Client: My target is an XdhC family protein from Gammaproteobacteria: MNIFTEAAKLEEQNCPFAMAQIVDSRGSTPRHSAQMLVRADGSIVGTIGGGMVERKVIEESLQALQERKPRLFHGRMARNGADAVGSDCGGAMSVFISGHG

My starting design is a 92-residue minibinder: MSKRGLRALLRFIEKLARRAEEVGRKELIKGMFKFFIAILREVFGLEGSEPEREIREMIEEVKKQEGEEVKKLVERAVEIMRREIERAIRAA

Predicted complex (target, then binder):
Amino acid sequence: MNIFTEAAKLEEQNCPFAMAQIVDSRGSTPRHSAQMLVRADGSIVGTIGGGMVERKVIEESLQALQERKPRLFHGRMARNGADAVGSDCGGAMSVFISGHG
Amino acid sequence: MSKRGLRALLRFIEKLARRAEEVGRKELIKGMFKFFIAILREVFGLEGSEPEREIREMIEEVKKQEGEEVKKLVERAVEIMRREIERAIRAA
């Protein structure tokens, strides 16, 4: 499902939703440019990479519905505790979040 | 996407721009521009196009500009998106 098709549908229906967009990323991240739509019930379309950061972005998105103002979320990706072979350092990202509805 | 869907997408873009300008933070405006690029790529298949390059350049330009110049960049970006959406509506 294309997230922009869903956004257009929700906008047409005057249903609340939030959009999240990776603005900036550093280091090793699953995604450097990604988008996610968050519905008022917390369900999503798309992803910004999963894990704890994505869960926190969903929480911030739901708050953005209440305030109806864009915001910037800064988060760090969790590091793997693997051996030297998996010695990737955690990445960091900034996520634009905007509530609509 | 239907003509009705495209018109709704345009309303979404215009609302997003107004809200981003109300806050006035350049990081949020940069995020909005990246969102516009994603729409150009994902909805219109315009990866690597002149509209995409223009908005990509605006991301760099907004770092150097203040106040009224930033508002002009936002207005121009919205105009680019409106043009592409209106073109798609005519083709639908």

How does it sit?

Consultant: Two helices form the interface. On helix 1, F12 and L16 cover target F17, M19, F96 and H100, while R4 and K15 form salt bridges with target E12 and E11. On helix 2, L28 lies against target P70, R71, L72 and F96, and F35, A38, I39 and V43 gather around target F4. Every structure and outcome here is computed, and none rests on a binding measurement. Each variant is compared with the reference, meaning the best design so far.

Client: What does L28R do in helix 2?

Consultant: It is predicted to be damaging. No reliable pose emerges, but a charged side chain probably suits the largely nonpolar patch at target P70, L72 and F96 less well than leucine.

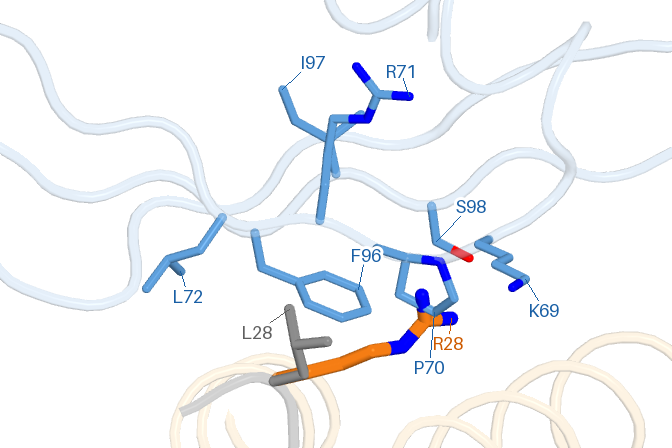
L28R overlaid on the earlier pose near target P70, L72 and F96, with the old side chain gray, the new one orange and target residues blue. Dashes in these pictures mark polar contacts in a single prediction; a bond that most other predictions lack is treated as absent in the text.

Client: And K34R with I39L, further along that helix?

Consultant: The pair is expected to hurt. In the reference, K34 touches target Q21 and hydrogen-bonds to the backbone of target V23, while I39 meets target F4. Both mutations are conservative, yet the variant's placement is uncertain, and neither can be singled out.

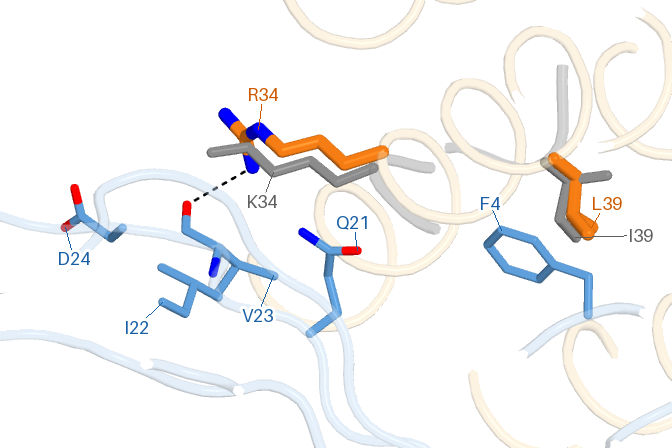
K34R and I39L beside target F4, Q21 and V23.

Client: What about G5W in helix 1?

Consultant: It is predicted to be tolerated, without gain, and is not kept. Glycine only grazes target A8, whereas tryptophan covers target F4, T5 and A8 and hydrogen-bonds to the F4 backbone. Losses elsewhere, including binder M1 against target T5, may offset this.

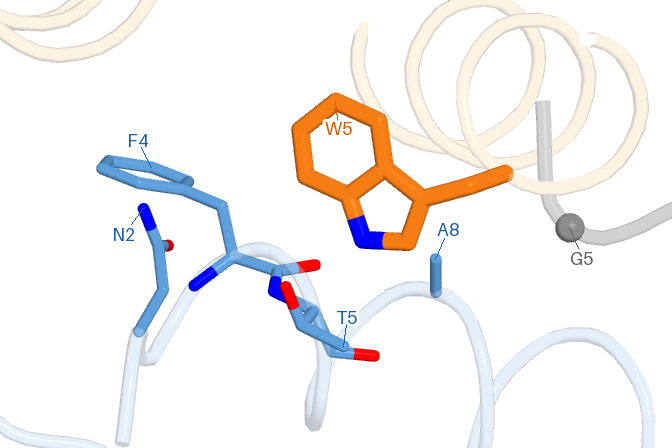
G5W beside target F4, T5 and A8.

Client: How does K15N fare on the same helix?

Consultant: It is expected to help, and becomes the reference. The salt bridge to target E11 gives way to a hydrogen bond, and binder R11 gains one to that glutamate's backbone. The shorter, neutral side chain may let R11 approach.

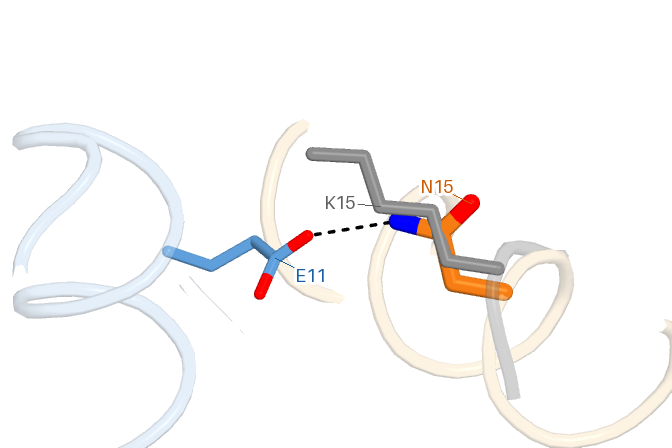
K15N beside target E11.

Client: What of V23D, late in the binder's helix 1?

Consultant: That is predicted to be damaging. Valine rests on target P70, while aspartate finds no lasting partner, and binder R11 loses its backbone hydrogen bond. The proline ring probably prefers a nonpolar neighbor.

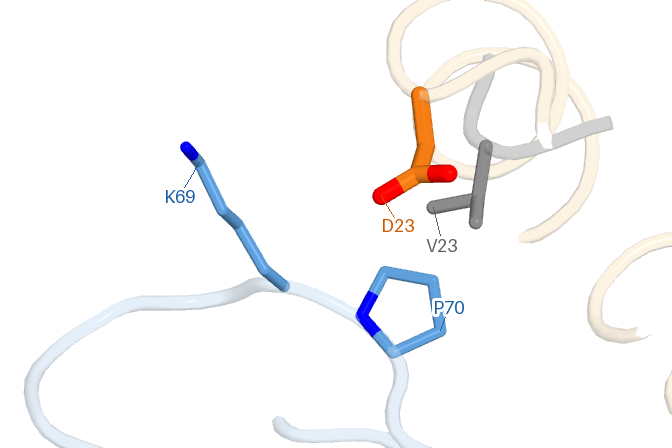
Binder V23D beside target K69 and P70.

Client: And G31F in helix 2?

Consultant: It is expected to hurt badly. Glycine sits just within reach of target Q21, V23 and F96, and with phenylalanine the binder has no convincing placement. The gap is probably too narrow for a ring.

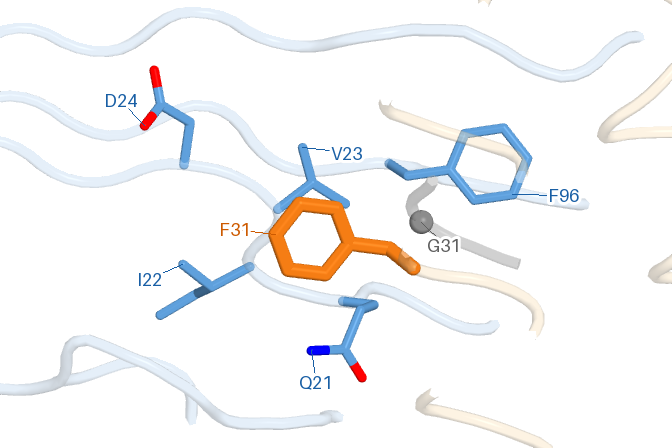
G31F beside target Q21, V23 and F96.

Client: What happens with A20D in helix 1?

Consultant: It is predicted to be damaging. Alanine brushes target P70, aspartate brushes both P70 and F96, and binder V43 loses target F4. These shifts explain little, though a charge beside nonpolar residues may be costly.

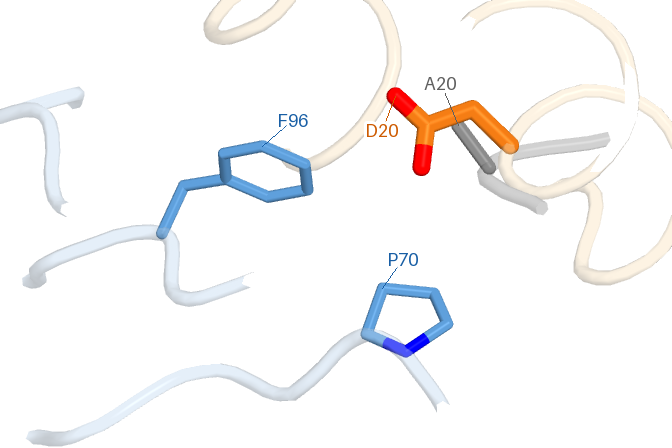
A20D beside target P70 and F96.

Client: Suppose binder V23D comes with R25L, in the loop between the helices?

Consultant: Together they are expected to hurt severely. The valine that meets target P70 is gone, as is an arginine that skims target L72, and no dependable pose remains. V23D alone costs less, suggesting that R25L adds harm in this combination.

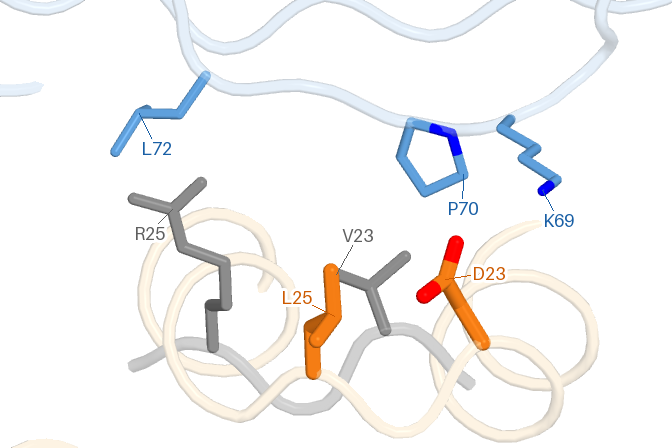
Binder V23D and R25L beside target K69, P70 and L72.

Client: How about L28V with G31A, both in helix 2?

Consultant: This is predicted to be strongly advantageous, and both mutations join K15N in the reference. Valine retains target L72 and F96 but releases P70. Alanine settles against target V23, and its backbone hydrogen-bonds to target Q21. Helix 1 contacts shift too, with binder L9 reaching target A8. A methyl group may fill the gap while valine eases the fit, but neither mutation is seen alone.

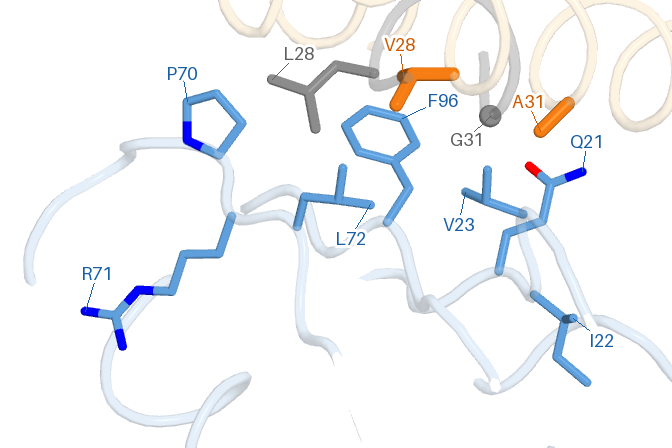
L28V and G31A beside target Q21, V23, L72 and F96.

Client: And K34G with A38L on that helix?

Consultant: They are predicted to be tolerated, leaving the reference unchanged. K34 has only a glancing contact with target Q21 here, so glycine may forfeit little. Leucine at 38 meets target F4 as alanine does.

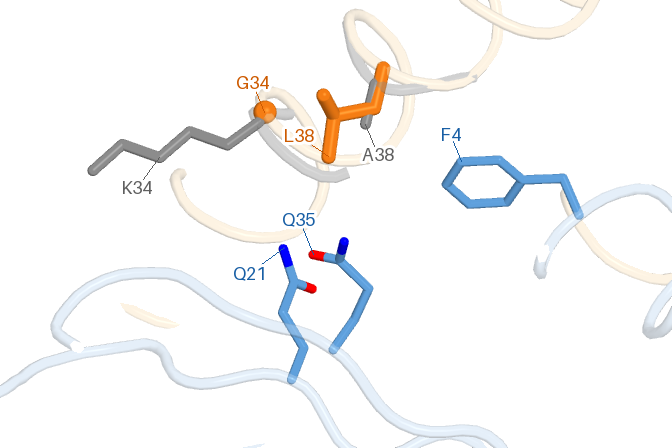
K34G and A38L beside target F4, Q21 and Q35.

Client: What about binder A8H in helix 1 with A31L in helix 2?

Consultant: The combination is predicted to be highly damaging. Binder A8 normally fits against target A8, E11 and E12, and A31 against target V23. The variant cannot be placed with confidence, and crowding at either alanine could be responsible.

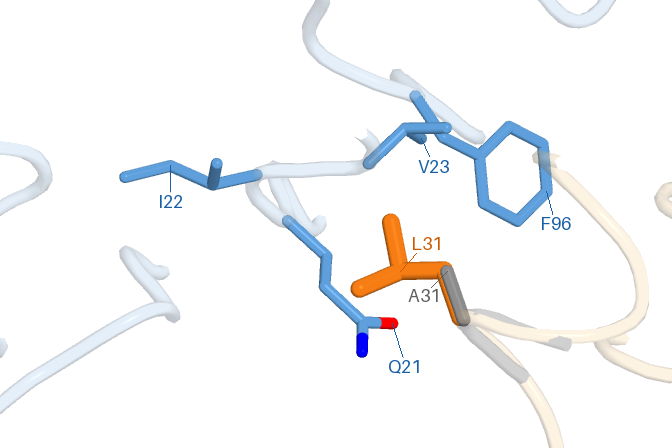
A31L overlaid on the earlier pose near target Q21, V23 and F96.

Client: And V28L with A31M?

Consultant: These are expected to hurt greatly. V28 lies on target L72 and F96, and A31 on target V23, but their replacements yield no trustworthy pose. Earlier references accommodate L28, so methionine's bulk is the likelier cause, though it is not isolated.

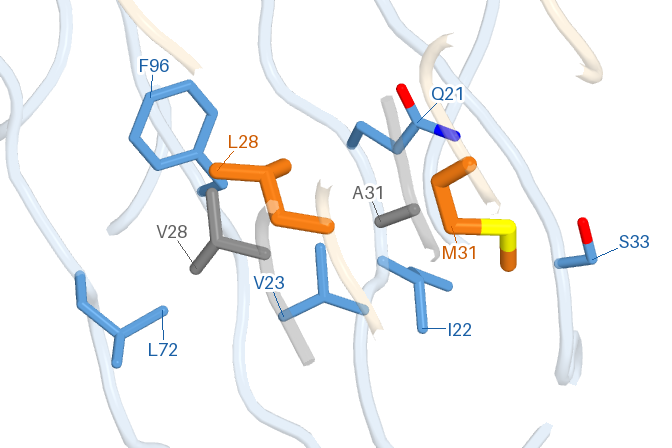
V28L and A31M beside target Q21, V23, L72 and F96.

Client: What does F12M do in helix 1?

Consultant: It is predicted to be advantageous, and is carried forward. Methionine keeps target F17 and H100, trading A7 and M19 for E11. Binder L16 gains target P70 and binder V23 gains target K69, although some other contacts lapse. A flexible nonpolar chain may let the helix settle better than a rigid ring does.

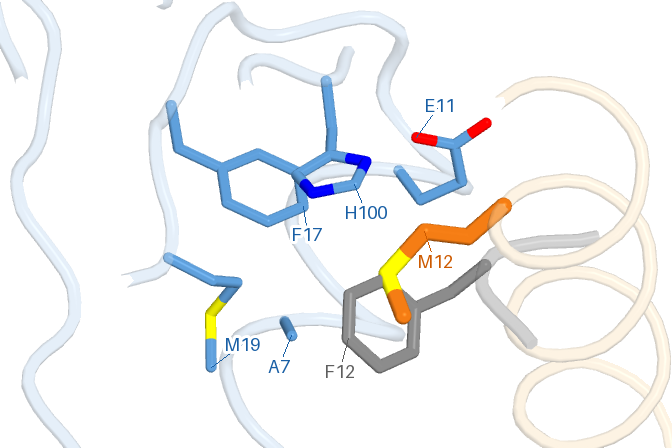
F12M beside target E11, F17, M19 and H100.

Client: What if binder A8H is paired with A31F?

Consultant: That is expected to hurt badly. In the reference, A31 nestles among target V23, L72 and F96, and binder A8 still meets target A8, E11 and E12. No clear pose results. Crowding at 31 would fit the G31F result, but histidine may contribute.

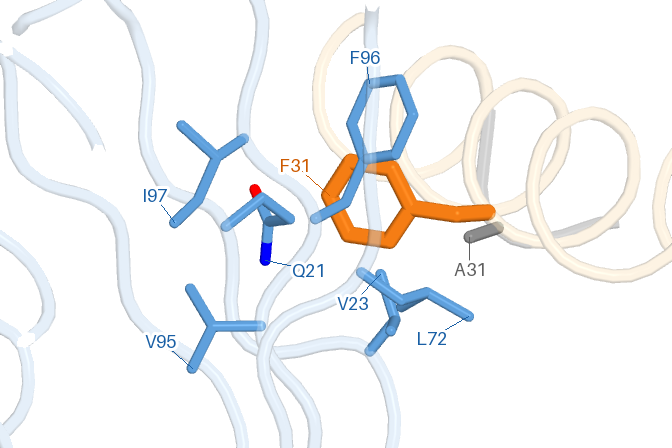
A31F overlaid on the earlier pose near target V23, L72 and F96.

Client: How does E42N fare, late in helix 2?

Consultant: It is predicted to be tolerated, with no real change, and is not adopted. The hydrogen bond from this residue's backbone to target N2 disappears while contact with target F4 stays, so that bond appears dispensable.

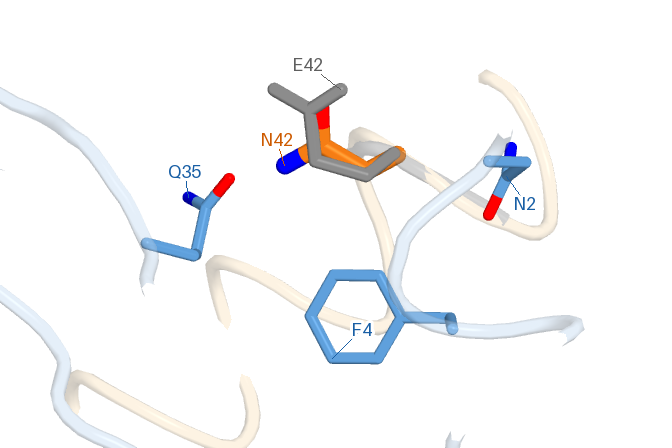
E42N beside target N2 and F4.

Client: And binder F35L, in the middle of that helix?

Consultant: It is expected to hurt. Phenylalanine spans target F4, M19, Q21 and F96, whereas leucine reaches only F4 and Q21. New hydrogen bonds from binder N15 to target G99 and H100 apparently do not make up for the lost coverage.

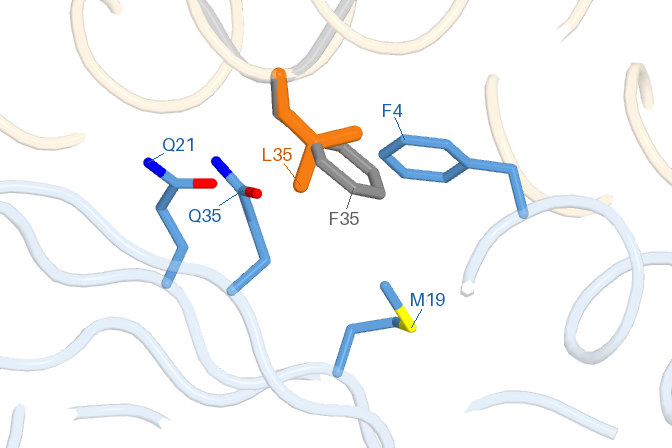
F35L near target F4, M19 and Q21, with the old binder overlaid on the new pose.

Client: Which design comes out best overall?

Consultant: The one carrying F12M, K15N, L28V and G31A, which together are predicted to be strongly advantageous over the start, with a confidently modelled interface. Its sequence is: MSKRGLRALLRMIENLARRAEEVGRKEVIKAMFKFFIAILREVFGLEGSEPEREIREMIEEVKKQEGEEVKKLVERAVEIMRREIERAIRAA

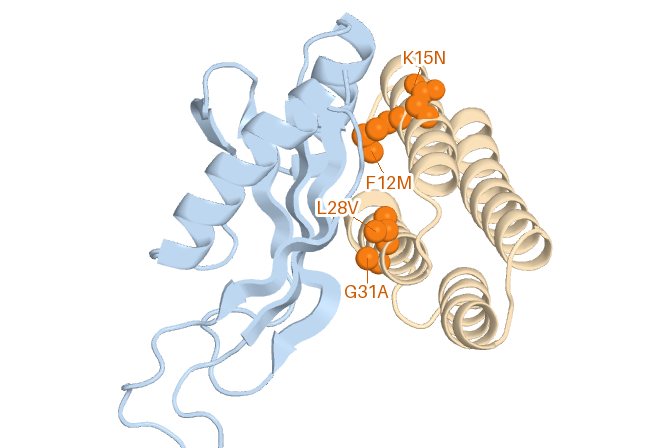
The final complex, with the target pale blue, the binder pale orange and side chains that differ from the start as orange spheres.

Client: So what does this target want from a binder?

Consultant: The predictions favor a nonpolar face with carefully sized side chains. On helix 2, that means alanine at 31 against target V23, L72 and F96, paired with valine at 28. It also means an aromatic ring at 35 spanning target F4, M19 and F96, with binder I39 and V43 sharing the F4 contact.

On helix 1, they favor methionine over phenylalanine at 12, facing target F17 and H100, and nonpolar residues at 16 and 23 around target P70. Asparagine is preferred to lysine at 15, although in the final model it is binder R11 that pairs with target E11, alongside binder R4 with target E12.

They disfavor aspartate at binder positions 20 and 23, arginine at 28 and leucine at 35. Above all, they argue against bulk at 31, since every variant with a large residue there is expected to hurt severely.